A minibinder against a Lactobacillales transposase

Our target is a transposase of the IS111A/IS1328/IS1533 and IS116/IS110/IS902 group, from Lactobacillales.

Target sequence: MTEPVNVIYTSCAGLDVHQATVVACLLHGKLTSTRPKKELKTFETTQKGLSQLAEWLTGFDCQAVAMESTGGYWQPIWHVLEDRFPLILTNPQRIKGITGHKTDKIDARWIAGLLRVDLILASFIPSESIRELRDLMRTRKHLVADRNRKKNRVQKILQTAGIKLTTCIADIFGKSGRALLDMLVNGEVLTPATVEKVVFTSLKRKVPLIVEALNFTSIFNK

Starting binder sequence: SSEEAERDFKEGVRLIREFLEKLKSGAYATPQEAEAGLDELIDEIKARGIPITEDIYIYLWAIDFFIWDLMQEPDLSEEERQRRIEEFVDNYFN

Predicted structure:
């Protein structure tokens, strides 16, 4: 509250992602500057368009990129950018809590402005395997056939991603397990407090182990 | 101290309100002049030793965005520009 904000990037970007386009706001300037220079450009979400976005960001020496995790439209962008830039995936609830009533709409410019002063709470950024998990979890709501196959794919994805949840929870598809998986794919903050709220009382003694098992990918969040 | 920080925040907000009243009153003939006025506000906040805290930053960023949006619409009539300024200022602390 009383500490001044700290500008942590000389160049960073926020992305407002739609089905066919992405609006990118890049902010650049000295760490001592309160108001950065602003660049705003729209790209298509085709492979060519996203390659152009990546080159544009590189041309400004972009140090970090943030976007919202809502929906699935962020995933192609993540795939193109994940090996070139530090990526931060967050949700609108966290951003709206920060901005309050100062804007009706969170867009690329707000995301970039908050990122520049380290006000975007980093989500645990999913690996490719975790992104596939998210797609399978959404598909599961619409399918009743081949349930065992879907469960096996989910467990394989978790194993490949290094998430050892089955060592802590016998049935990862029970209510507690599904709630934890939903938290993971939605980019929610996984702390002992948040995990404790969603698990059965019998699992509460395992909360530290569950948090450790779910946080393996945090190295991509800053 | 906590009392010093509260006085600093209140003074920062007061300076921001003064800027917004200038903006509403038409003291800045163009959005570019308003942008320069925003830079002067930021300089004054710093000169008084008021830290740019999270809340002050959010206030300043909202203003910066609003002025930038006006710059992107140079063909707006003066009447419509003034209407948008009055709406922004009137809703700013609400």
């Amino acid at each position: 509250m009383t500490e001044p904000v700290n500008v942590i990037y000389t160049s960073c970007a926020g992305l407002d992602v739609h089905q066919a386009t992405v609006v990118a706001c890049l902010l650049h300037g000295k760490l001592t500057s309160t108001r950065p220079k602003k660049e705003l450009k729209t790209f298509e979400t085709t492979q060519k368009g996203l390659s152009q976005l990546a080159e544009w960001l590189t041309g400004f020496d972009c140090q970090a990129v943030a976007m919202e995790s809502t929906g699935g439209y962020w995933q192609p962008i993540w795939h193109v950018l994940e090996d070139r830039f530090p990526l931060i995936l967050t949700n609108p609830q966290r951003i709206k809590g920060i901005t309050g009533h100062k804007t009706d709409k969170i867009d690329a410019r707000w995301i970039a402005g908050l990122l520049r002063v380290d006000l975007i709470l980093a989500s645990f950024i999913p690996s490719e395997s975790i992104r596939e998990l998210r797609d399978l979890m959404r598909t599961r709501k619409h399918l009743v056939a081949d349930r065992n196959r879907k469960k096996n794919r989910v467990q394989k994805i978790l194993q490949t991603a290094g998430i050892k949840l089955t060592t802590c929870i016998a049935d990862i598809f029970g209510k507690s397990g599904r709630a934890l998986l939903d938290m993971l794919v939605n980019g929610e903050v996984l702390t002992p407090a948040t995990v404790e709220k969603v698990v059965f009382t019998s699992l509460k003694r395992k909360v530290p182990l569950i948090v450790e098992a779910l946080n393996f990918t945090s190295i991509f969040n800053k | 101290s906590s009392e010093e920080a509260e006085r600093d925040f209140k003074e920062g907000v007061r300076l921001i309100r003064e800027f917004l009243e200038k903006l509403k009153s038409g003291a800045y003939a163009t959005p570019q002049e308003a942008e320069a006025g925003l830079d002067e506000l930021i300089d004054e906040i710093k000169a008084r030793g008021i830290p740019i805290t999270e809340d002050i930053y959010i206030y300043l960023w909202a203003i910066d965005f609003f002025i930038w949006d006006l710059m992107q619409e140079p063909d707006l009539s003066e009447e419509e520009r003034q209407r948008r300024i009055e709406e922004f200022v009137d809703n700013y602390f609400n």

All structures and binding effects here are computed rather than measured, and it would take experiments to confirm them.

1. We begin with I58V/F93Y in the binder, and the predicted effect is neutral. On helix 3, I58 rests against the target's W110, and the smaller valine keeps that contact while also meeting target T99 and K102. Binder F93 only grazes K102, and tyrosine there finds no lasting partner, although the neighboring Y92 settles against that lysine. The starting sequence remains our working design.

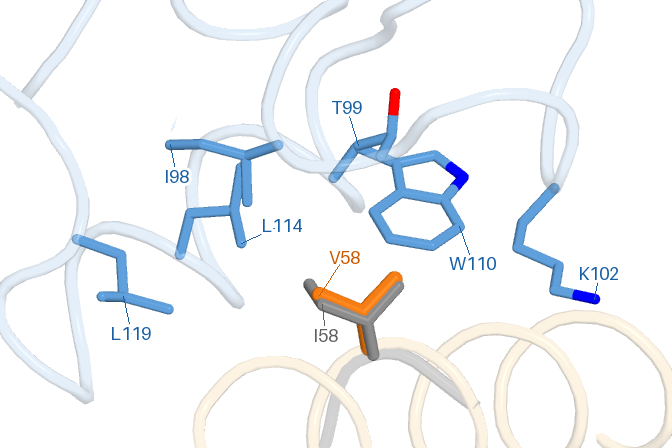
Here is I58V, with the old side chain in gray, the new one in orange, and target residues including T99, K102 and W110 in blue. These views use one predicted model apiece and draw its polar contacts as dashes; the text follows the consensus of the predictions, so the two can differ.

2. The variant I58L/D64E is about as likely to bind as the working design, by the model. Leucine at 58 trades the target's W110 for its I98 and K102, and binder D55 gains a salt bridge to K102. Farther along helix 3, glutamate preserves the salt bridges that D64 makes with target R35 and K38, which suggests that either acid can serve this basic patch. We keep neither replacement.

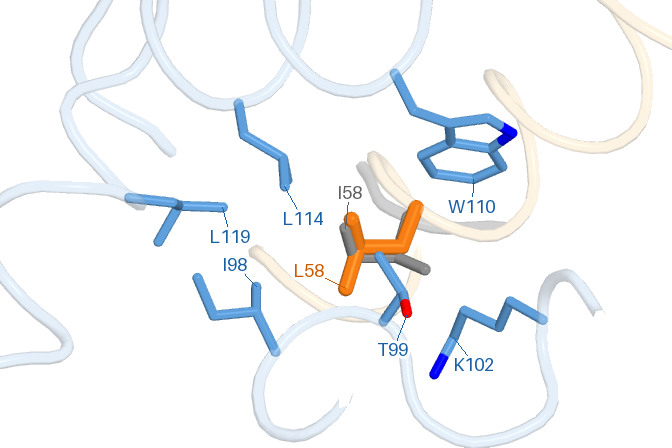
I58L is shown among target residues including I98, K102 and W110.

3. For Y57H/D64E, the computed effect is again neutral. Y57, on helix 3, lies against target V5, G113 and V117 and hydrogen-bonds to the backbone of G113. The smaller histidine retains only V5 and V117, while binder E64 maintains the salt bridges as before. The bond to G113 thus seems dispensable in this pairing, and the working design stands.

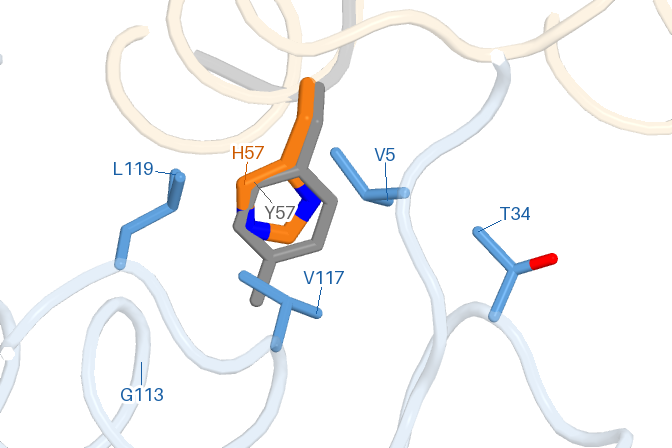
This view shows Y57H with the target's V5, T34, G113, V117 and L119.

4. E35D is computed to be favorable. On helix 2, the binder's E35 leans on the target's R35 and forms a salt bridge with it. Aspartate, shorter by a methylene, keeps the charge pairing, and its backbone now hydrogen-bonds to that arginine. Elsewhere, binder Y92 meets target K102, and binder D64 loses its close packing against R35. The shorter acid may simply suit the arginine's position better. D35 enters the working design.

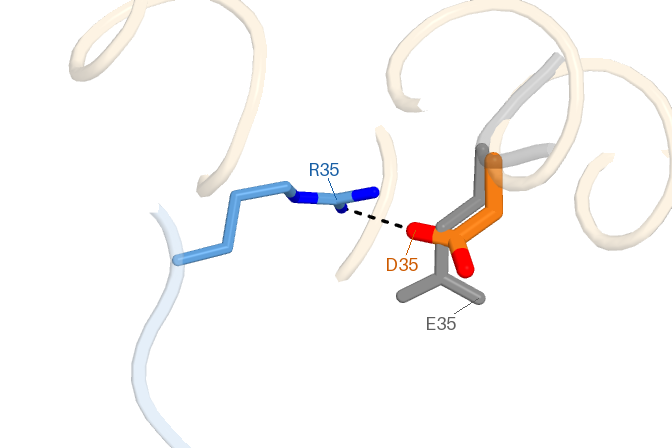
E35D appears beside the target's R35.

5. With D69W, the predicted effect is negative. D69, on helix 3, forms a salt bridge with target R109, whereas tryptophan makes no persistent contact with the target. The likely cost is a charge pair given up for a large ring with nothing to rest on, so we retain D69.

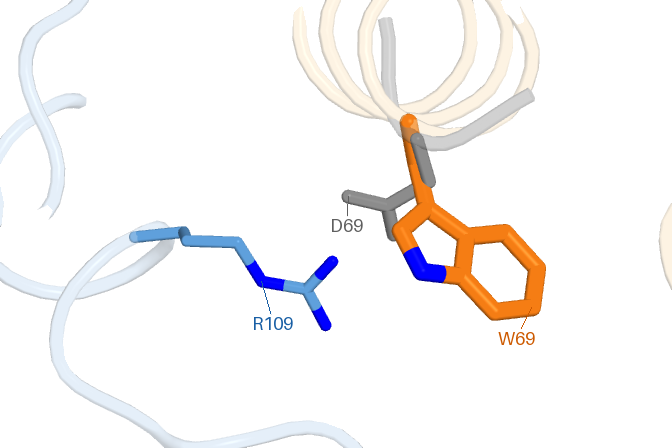
Here we see D69W and the target's R109.

6. E54D/A62L makes the binder less likely to bind, by the model. Both positions are on helix 3, where E54 sits against target L119 and A62 against target W110, and the new side chains only skim those partners. Binder P51 also loses target P4, and binder Y57 loses target G113, although D64 regains its packing on target R35. The shorter acid or the bulkier leucine may shift how the helix sits, but we cannot separate their effects. Both are set aside.

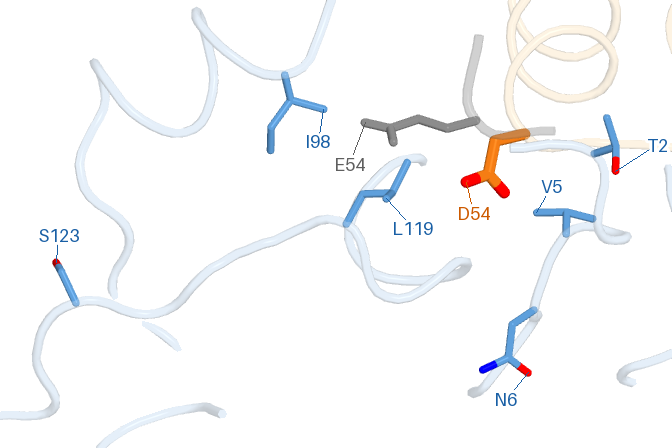
E54D is drawn with nearby target residues, including V5, N6 and L119.

7. The predicted effect of I42E/Y92T is positive. On helix 2, I42 lies against target T34 and R35. Glutamate stays against R35 and hydrogen-bonds to T34, while binder K46 gives up its bond to that threonine and binder Y57 comes into contact with it. On helix 4, threonine at 92 loses the tyrosine's contact with target K102. A polar residue at 42 plausibly suits this polar target loop, but either replacement could account for the gain. We carry both forward.

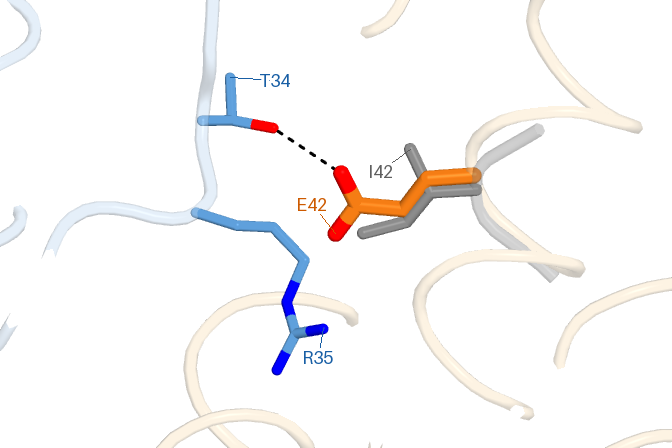
This close-up shows I42E with target T34 and R35.

8. I58L/D64Y is computed to be strongly unfavorable. In the working design, I58 nestles among target I98, T99, K102 and W110, and leucine holds on to K102 alone. Tyrosine at 64 touches target R35 and K38 and hydrogen-bonds to the lysine, but it cannot replace the aspartate's salt bridges. Since I58L is tolerated alongside an acid at 64 in variant 2, the lost charge or added bulk at 64 is the likelier cause, though it is not tested alone. We keep I58 and D64.

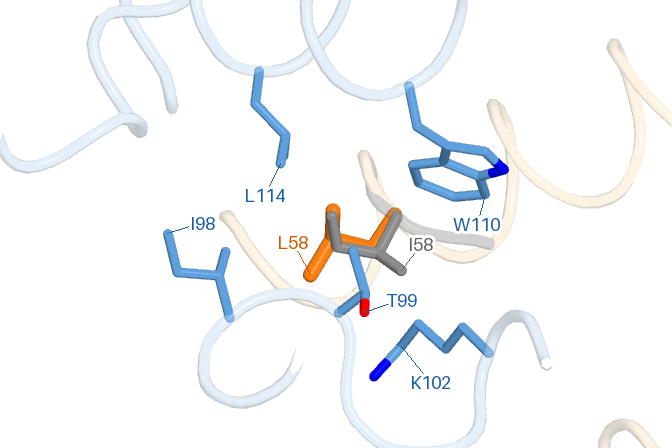
I58L appears with the target's I98, T99, K102, W110 and L114.

9. With F65L, the design is more likely to bind, by the model. On helix 3, F65 contacts target C25, K38 and R109, and leucine exchanges C25 for W110. Among other adjustments, binder K46 bonds to the backbone of target T32, and binder E54 reaches target T2. A smaller aliphatic side chain may fit between the tryptophan and the long basic side chains more easily than a rigid ring. L65 joins the working design.

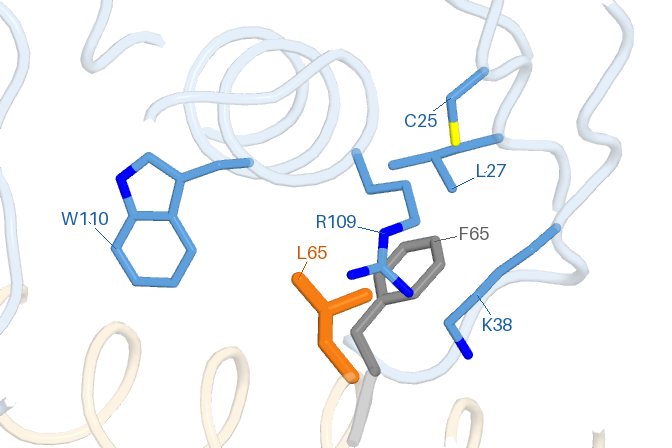
Around F65L we see target C25, L27, K38, R109 and W110.

10. W61R has a negative predicted effect. From the middle of helix 3, W61 spans target L27, P36, K38, W110 and G113 and hydrogen-bonds to the backbone of R109. Arginine preserves that bond, but of the packing partners only W110 remains. It probably cannot fill the space as the broad indole does, and it brings positive charge into an already basic region. W61 stays.

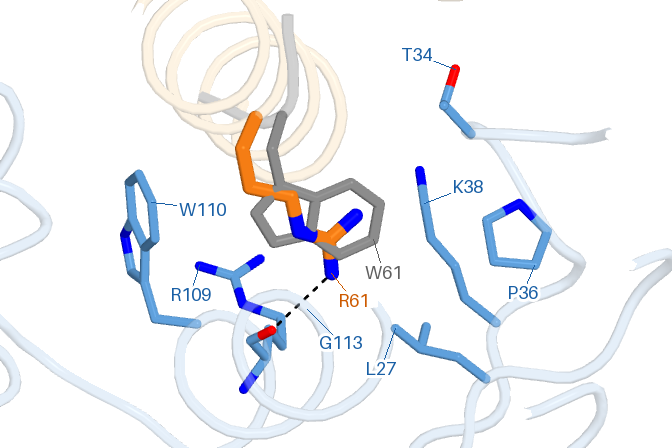
W61R is shown with target residues including L27, P36, K38, R109 and W110.

11. L65I is computed to make little difference. Isoleucine gives up the leucine's contact with target K38 but still rests on R109 and W110. This fits the idea that a medium-sized aliphatic residue suits the site, wherever it branches. We continue with L65.

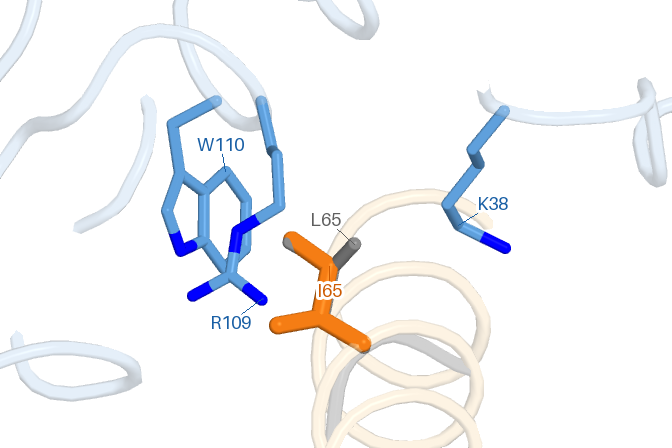
Here is L65I beside target K38, R109 and W110.

12. E42N leaves the likelihood of binding about the same, by the model. Like glutamate, asparagine hydrogen-bonds to target T34 and lies against target R35. A negative charge therefore appears unnecessary at 42, although the working design keeps E42.

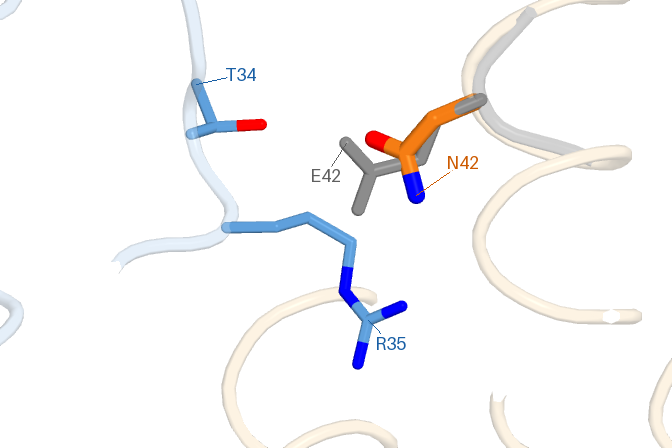
The target's T34 and R35 are drawn next to E42N.

13. For F88H, the predicted effect is neutral. F88, on helix 4, touches target H101, and histidine does not sustain that contact. Meanwhile, binder E42 gains hydrogen bonds to target S33 and the backbone of T34. The H101 contact may be minor, or its loss may be offset. F88 is retained.

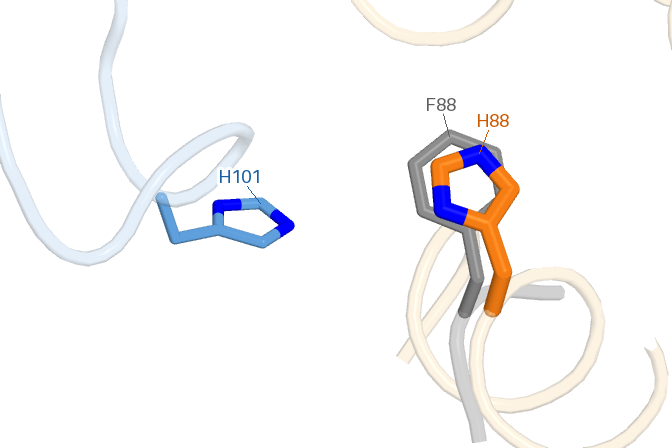
This view pairs F88H with the target's H101.

14. E6Q is computed to be neither favorable nor unfavorable. On helix 1, E6 merely brushes target M1, and glutamine has no regular partner, as we might expect at the rim of an interface. A salt bridge appears between binder D55 and target K96 without a net predicted benefit, and we leave E6 in place.

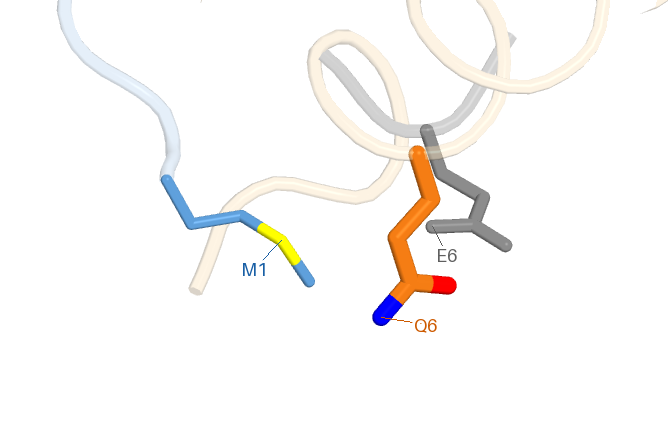
E6Q is shown with the target's M1.

15. With T92A, the design is no more or less likely to bind, by the model. Threonine makes only glancing contact with target T99 and H101, and alanine with H101 alone. The hydroxyl seems to contribute little, and the working design keeps T92.

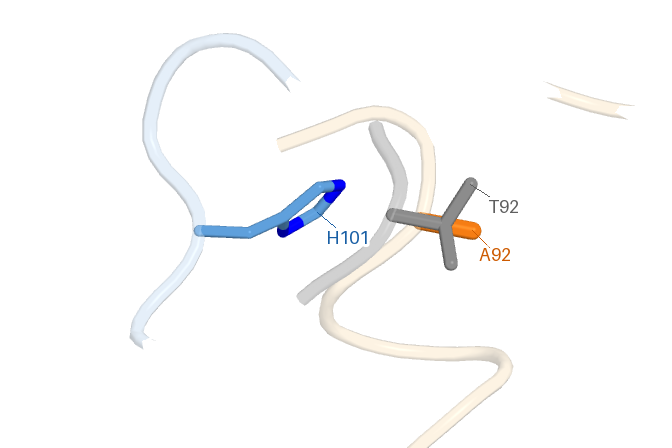
Here we see T92A and target H101.

16. K46V has essentially no predicted effect. The lysine on helix 2 hydrogen-bonds to the backbone of target T32, while valine makes no consistent contact. Such a bond from a flexible side chain may be worth little when water can take its place. We stay with K46.

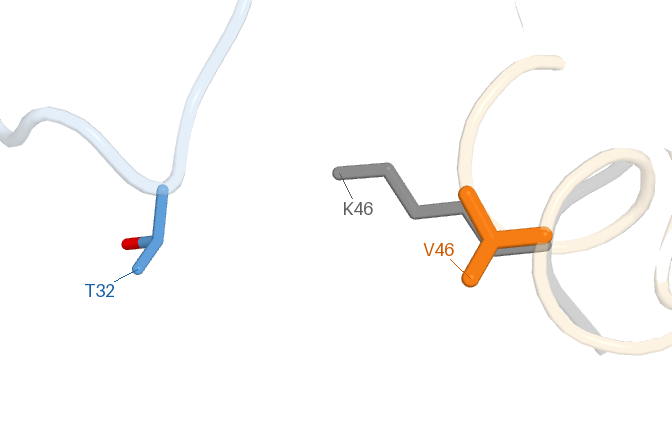
K46V appears alongside the target's T32.

17. E42T is computed to be neutral. Threonine loses the glutamate's hydrogen bond to target T34 and only grazes T34 and R35. That bond alone therefore does not explain the gain in variant 7. What glutamate, asparagine and threonine share is polarity, which may be enough here. E42 remains.

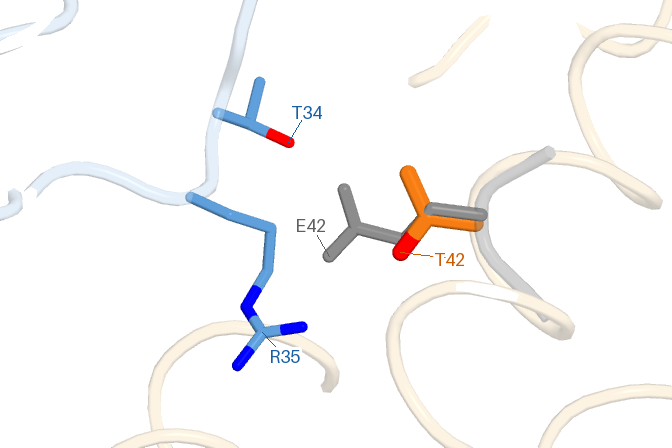
This close-up shows E42T with the target's T34 and R35.

The best design overall is variant 9, which carries E35D/I42E/F65L/Y92T. By the model, it is far more likely to bind than the starting sequence, and its interface is predicted with confidence.

Final binder sequence: SSEEAERDFKEGVRLIREFLEKLKSGAYATPQEADAGLDELEDEIKARGIPITEDIYIYLWAIDLFIWDLMQEPDLSEEERQRRIEEFVDNTFN

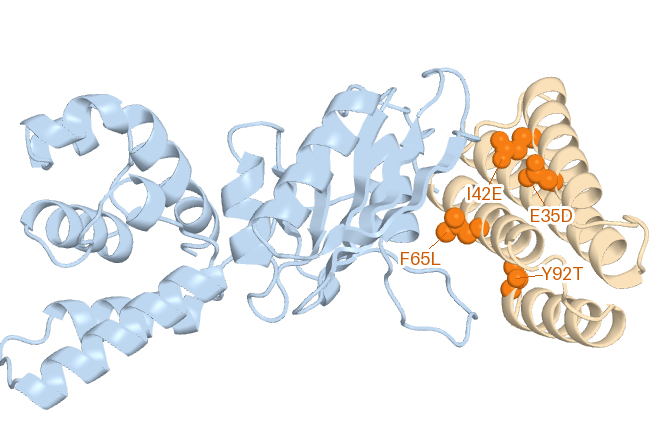
The whole final complex has the target in pale blue and the binder in pale orange, with orange spheres marking the side chains that differ from the start.

So what does this target want from a binder? The predictions favor an interface built on helix 3, with a broad tryptophan at 61 and a medium-sized aliphatic residue, leucine or isoleucine, at 65, both against target W110. Binder Y57, I58 and W68 extend that surface, although W68 is never varied.

Around this core, the predictions favor acids facing the target's basic residues: aspartate over glutamate at 35 for R35, either acid at 64 for R35 and K38, and aspartate at 69 for R109. They also favor a polar residue at 42 together with a small one at 92, while binder positions 6, 46 and 88 tolerate the replacements tried. They argue against arginine at 61, against exchanging the acids at 64 or 69 for bulky aromatics, and against shortening E54 while enlarging A62.